Fitting a minibinder to a halobacterial output domain

A protein surface that combines greasy side chains with the edge of a strand poses a double problem: a partner must cover the hydrocarbon and also replace the hydrogen bonds that water makes to the backbone. The target here, a halobacterial output domain-containing protein from Halomicroarcula, offered such a site to a 67-residue minibinder. Nothing was measured experimentally; all structures and binding effects are computational predictions.

Target sequence: MEICMGAGTTSSRSIGPEQSVATVVALELAAVRNEDPMDIAPLSDSINTDALNAFFRGSDADFELTFTHEGHAITVSSTEVTVARE

Starting binder: PEKKIVVEPEELEKLEIDEKELEELRKKVEKIFPKKNTEIWLRIKGVNILFQLDEEGDIYIYIWPRN

Structure prediction before any mutation:
Amino acid sequence: MEICMGAGTTSSRSIGPEQSVATVVALELAAVRNEDPMDIAPLSDSINTDALNAFFRGSDADFELTFTHEGHAITVSSTEVTVARE
Amino acid sequence: PEKKIVVEPEELEKLEIDEKELEELRKKVEKIFPKKNTEIWLRIKGVNILFQLDEEGDIYIYIWPRN
């Protein structure tokens, strides 16, 4: 398993100090799809957003978590969210 | 639902994650899953961990070194 993203495009967004991970994911996915965040299927359909936020909240560990929502591979780290366009 | 872990003991020992820490991660990741066929990849300290939830609710855990 190696980084396979990049044949098409990816788009990344930094996670601000007062933003939840789930919020940043929704914002970046909406931007990638050129849609209003209100029109994106709720992220809770693909992942428990409270648990996702808690997963990163108390840790400085160098890890990345990847899941799929709306057919996009979404990678989350402690500092940024990356969305694959496909 | 049953939990199934697929890991070589020697590979686990090479990680900065012992068995107790792995079990805690599994519990946190279980909370993240919706109740559908999904995969969650976790990459930590040179280790790739795949958490896979099947249609029957079983969680499979696969662990590889980065290479």

Initially, the binder's first helix laid L25, K28 and I32 against target F55. Its first strand paired with the target's through backbone hydrogen bonds, binder W41 to target T66 and binder R43 to target E64. Each variant was made from, and compared with, the best design so far, called the working design. Replacements always refer to the binder.

With K31E, I32Y, E39Q and I40L, predicted affinity went sharply down. Binder I32 had nestled among target I47, A51, L52 and F55, and binder I40 against target L65. Tyrosine may have crowded that hydrophobic patch, but without a reliable pose the cause remained open.

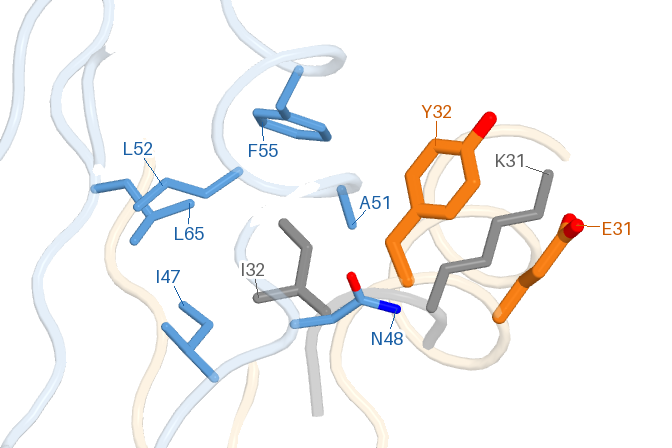
I32Y and K31E near target I47, N48, A51, L52 and F55, with old side chains gray, new ones orange and target residues blue. Only one of the repeated predictions is pictured each time, with dashes for its possible hydrogen bonds; the discussion ignores those that don't recur across predictions.

For K31T, the predicted verdict was neutral. Threonine kept this helix position's hydrogen bond to target N48, plausibly because it came from the binder's backbone. Elsewhere, binder K35 reached target D45, while L25 and I32 lost touch with target F55 and L52, respectively.

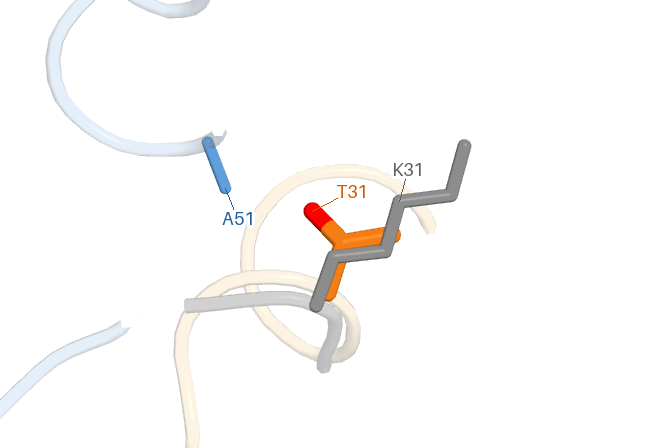
K31T beside target A51.

Our model estimated that V29R, I32L, L42F and R43D greatly diminished binding. Binder L42 had rested on target F55, F63 and L65, and V29 had grazed target F55. A charge or a larger ring might disturb that greasy cluster, though no dependable complex emerged to show it.

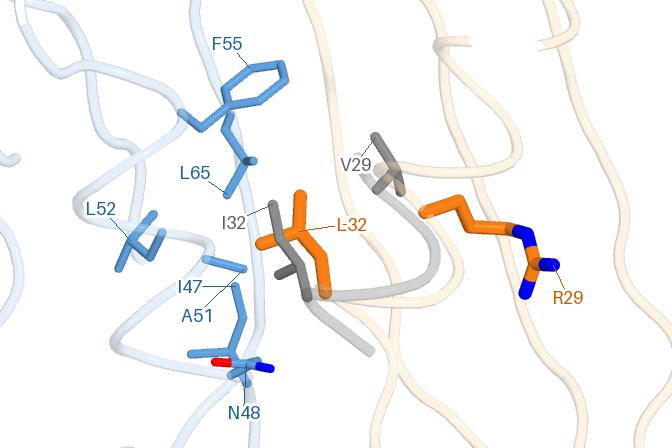
I32L and V29R near target I47, A51, L52, F55 and L65.

Combining L25M, I32F, L42W and I44T lowered predicted affinity. All four positions had touched target F55 or F63. The new rings at 32 and 42 may have needed too much room, but the model could not place this binder confidently.

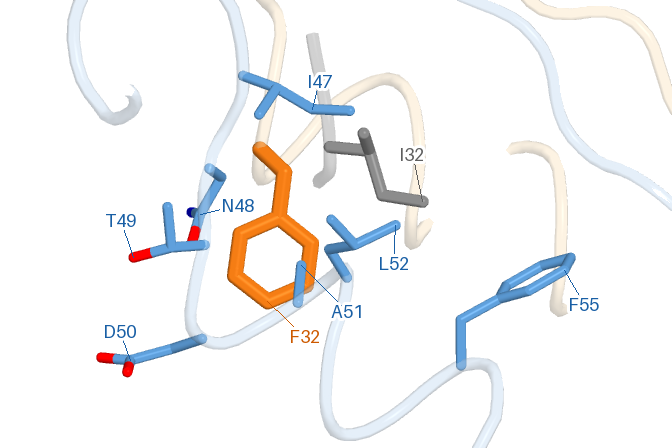
I32F, laid onto the earlier design's pose, near target I47, A51, L52 and F55.

Looking at K28V, P34S, W41T and L42Y, the computed verdict was unfavorable. Binder K28 had covered target F55, and loop residue P34 had met target I47. Smaller side chains might cover less, although an uncertain pose left no replacement singled out.

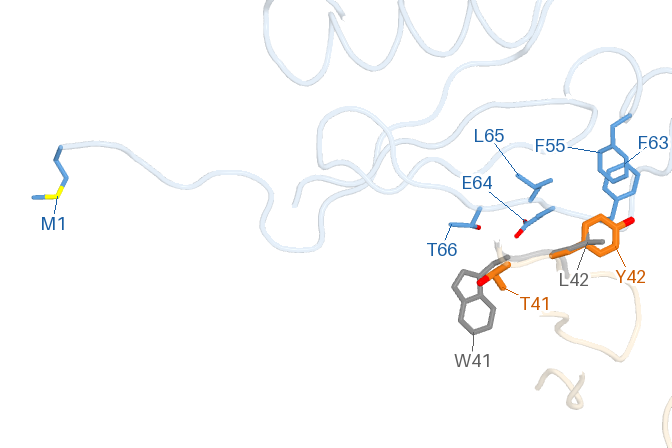
L42Y and W41T near target F55, F63, E64, L65 and T66.

The model estimated that K31A, I40M, L42R and N48D weakened binding greatly, and it gave no trustworthy pose. Binder N48, on the second strand, had lacked steady target contact. Arginine at 42 was a plausible culprit, since burying a charge among hydrophobic residues is costly. The starting binder remained the working design.

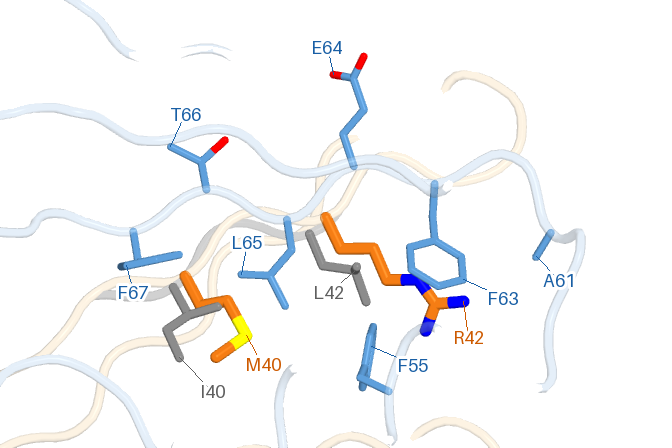
L42R and I40M, laid onto the earlier design's pose, near target F55, F63, L65 and F67.

With I44H, predicted affinity went up. Isoleucine, on the first strand, had simply leaned on target F63. Histidine kept that contact and hydrogen-bonded to the backbone of target D62, while binder W41 settled against target T66. A ring with polar nitrogens apparently suited this border between hydrocarbon and backbone. I44H entered the working design.

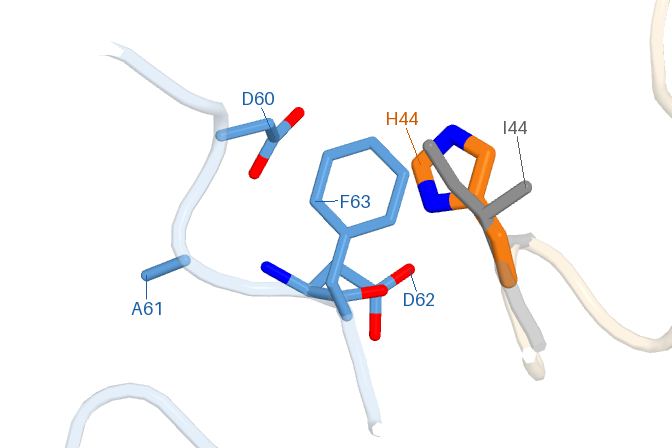
I44H beside target D62 and F63.

For I40F, the computed verdict was unfavorable. Phenylalanine retained target L65 and reached F67, and binder R43 formed a salt bridge with target E64, but binder W41 stopped resting on target T66. The contacts did not clearly explain the decline, and isoleucine stayed.

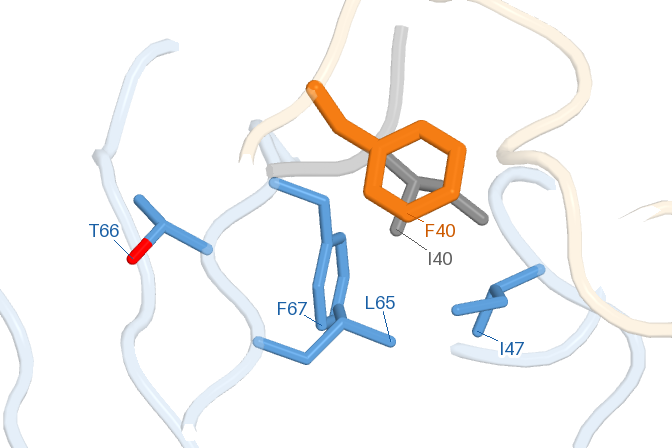
I40F near target I47, L65 and F67.

Our model estimated that L25D diminished binding. In the working design, this helix leucine touched target F55 and F63; aspartate reached only F63. A carboxylate beside aromatic rings probably paid for shedding water, despite new contacts from binder K36 and N37 to target D45 and T68.

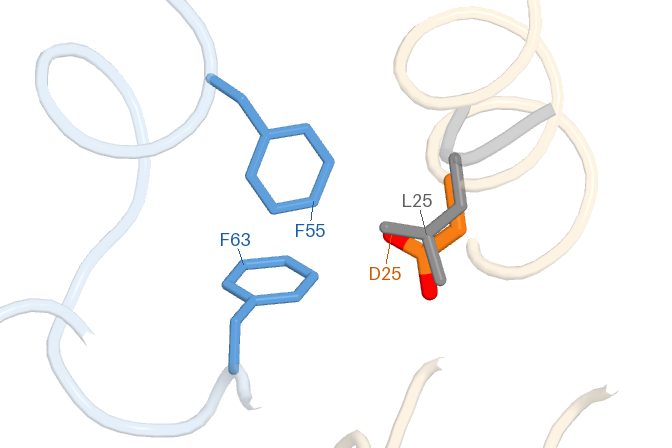
L25D beside target F55 and F63.

Together, I32M and W41F raised predicted affinity, and both were carried forward. Methionine kept target I47, A51 and F55 and the backbone bond to N48, but traded L52 for L65. Its flexible chain may have fitted the patch better. Phenylalanine preserved tryptophan's backbone bond and packing with target T66, and binder I40 gained target I47. Neither replacement was tested alone.

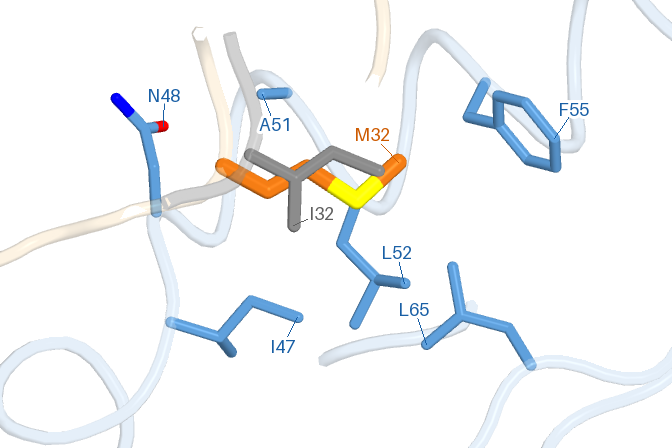
I32M among target I47, N48, A51, L52, F55 and L65.

Looking at L25I, the predicted verdict was neutral. Isoleucine, like aspartate, kept target F63 and gave up F55. The comparison suggested that aspartate's charge had mattered more than the missing contact. Leucine stayed in the working design.

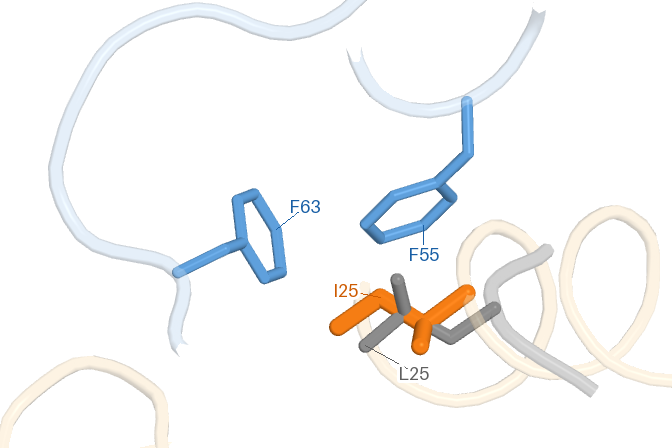
L25I beside target F55 and F63.

The model estimated that L25V, K31H, F41Y and R43A left binding about the same. Valine touched only target F63, and tyrosine no longer lay against target T66. Yet the backbone bonds from binder positions 31, 41 and 43 all survived, which probably explained the tolerance.

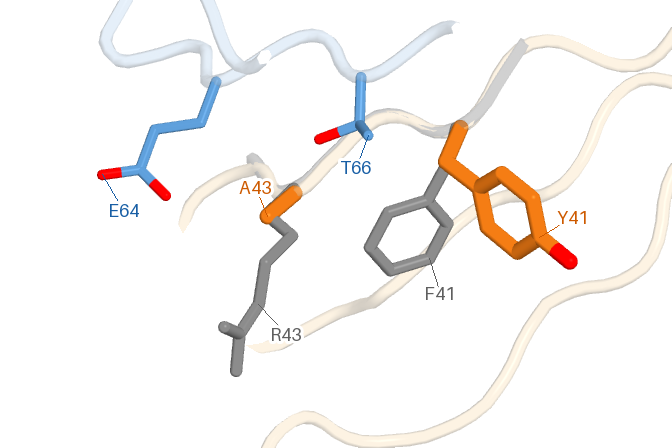
F41Y and R43A beside target E64 and T66.

With L25I, K31P, P34V and I59L, predicted affinity rose, and all four joined the working design. Valine in the loop exchanged target D45 for N48 while keeping S46 and I47. Proline retained the backbone bond to target N48, presumably through its carbonyl. Binder M32 added target L52, though I40 lost target I47. Position 59 had no steady target contact and L25I alone had been neutral, so 31 and 34 were plausible, unproven sources of the gain.

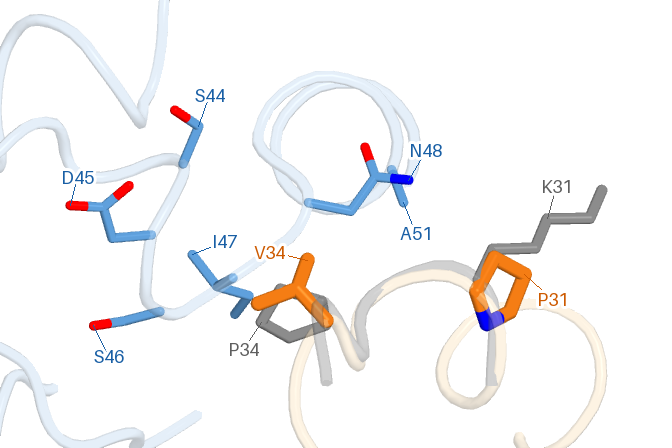
P34V and K31P near target D45, S46, I47, N48 and A51.

For E19L, the computed verdict was neutral. Neither glutamate nor leucine at this helix position touched the target consistently, so the added hydrocarbon had nothing there to cover.

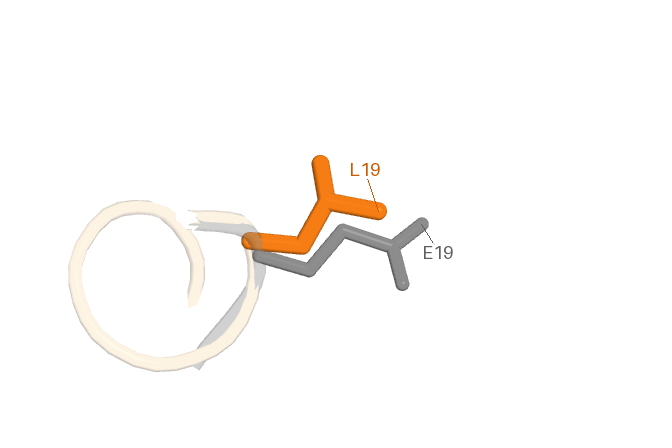
E19L, with no target residue close enough to draw.

Our model estimated that E39L, I40A, F41K and K45L greatly diminished binding. Position 39 remained marginal, but alanine lost isoleucine's hold on target L65. Lysine at 41 kept the backbone bond to target T66 without the packing, and leucine at 45 lost the backbone bond to target D62. These losses along the strand and adjoining loop probably added up.

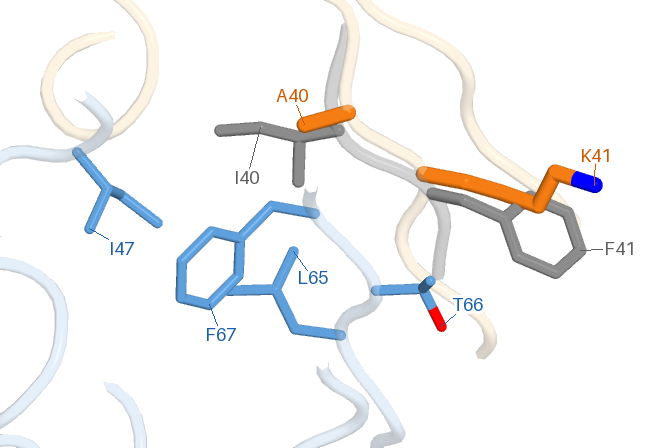
F41K and I40A near target I47, L65, T66 and F67.

With E55K, predicted affinity stayed about level. This binder loop position made no lasting target contact with either charge, consistent with the reversal mattering little.

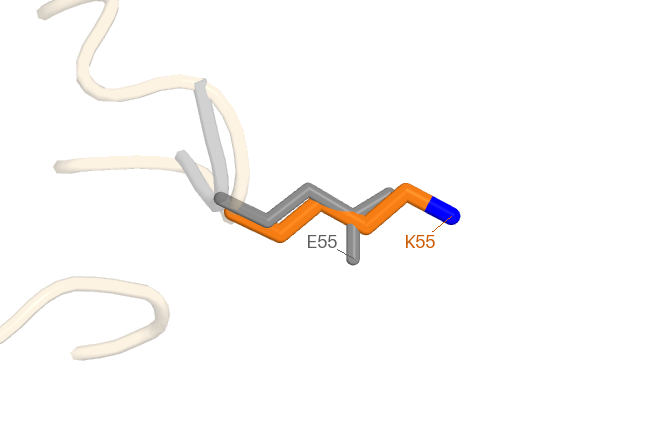
E55K, with no target residue close enough to draw.

Looking at K28R, K35V, E39Q and L42N, the predicted verdict was unfavorable. Arginine still lay on target F55 and added a hydrogen bond to its backbone, while positions 35 and 39 stayed peripheral. Asparagine bonded to the backbone of target E64 but abandoned leucine's contacts with target F55, F63 and L65. The new bonds seemingly could not repay that lost hydrophobic cover.

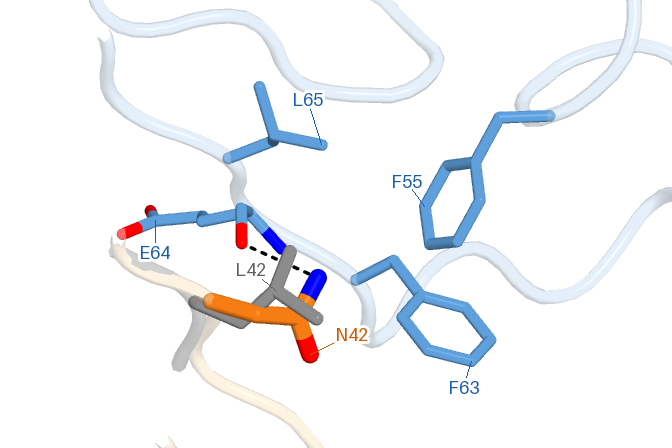
L42N near target F55, F63, E64 and L65.

The model estimated that K36P and L42V made little difference to binding. Loop position 36 had no steady target contact before or after. Valine lost target F55 but kept F63 and L65, apparently enough for a nonpolar residue well suited to strands. The working design kept leucine.

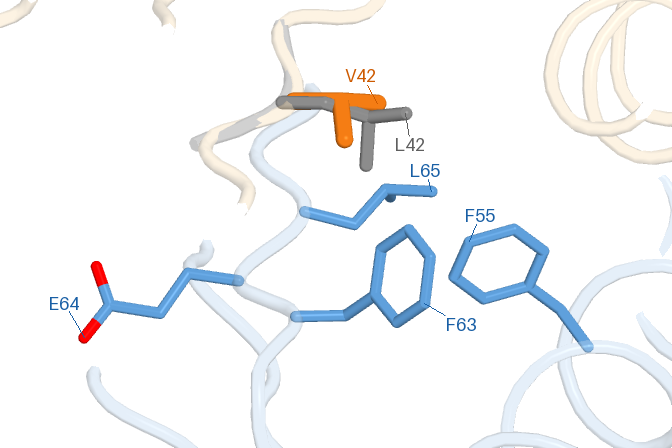
L42V near target F55, F63 and L65.

With K35V and L42P, predicted affinity went down. Position 35 still only brushed target D45. Proline kept just target F63 of leucine's partners, and binder H44 lost its bond to target D62. Proline's constrained backbone may have distorted the strand, outweighing gains elsewhere, including a salt bridge from binder R43 to target E64.

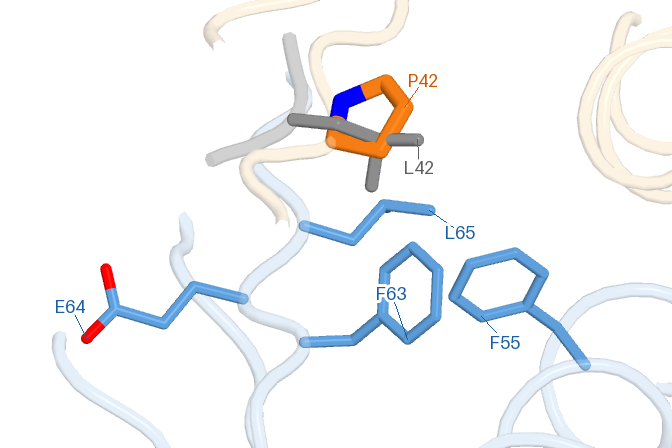
L42P near target F55, F63, E64 and L65.

The best design overall carried L25I, K31P, I32M, P34V, W41F, I44H and I59L. It was predicted to bind far better than the starting binder, with a confidently modelled interface.

Final binder: PEKKIVVEPEELEKLEIDEKELEEIRKKVEPMFVKKNTEIFLRHKGVNILFQLDEEGDLYIYIWPRN

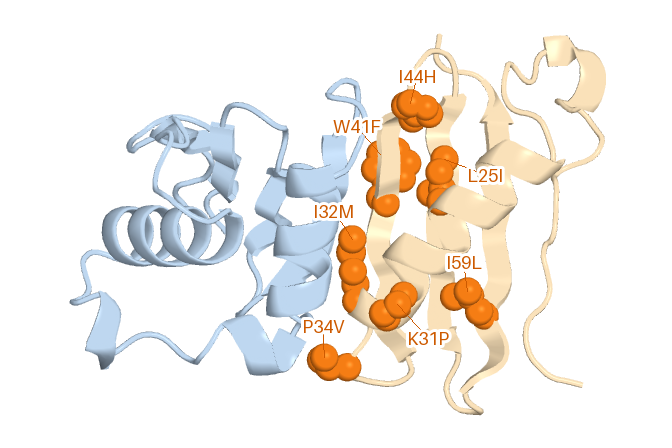
The whole final complex, with the target pale blue, the binder pale orange and side chains that differ from the start as orange spheres.

For this target, the predictions favored aliphatic side chains over the patch formed by its I47, A51, L52, F55, F63 and L65. The best combination had methionine at binder position 32, isoleucine at 40 and leucine at 42, where valine was tolerated. At the margins it had a nonpolar residue at 25, the lysine chain of 28 on target F55, and valine at 34 against target S46, I47 and N48.

The predictions also favored preserving backbone bonds from binder 31 and 32 to target N48, 41 to T66, 43 to E64 and 45 to D62. Side chains could vary at 31 and 43, while 41 accommodated different aromatic rings. Histidine at 44, touching target F63 and bonding to the D62 backbone, was the one improvement shown in isolation.

The replacements to avoid, by these predictions, were aspartate at 25 and phenylalanine at 40. Aromatic residues at 32 or 42, polar residues or proline at 42, and alanine at 40 were also suspect, though each was tried only alongside other changes.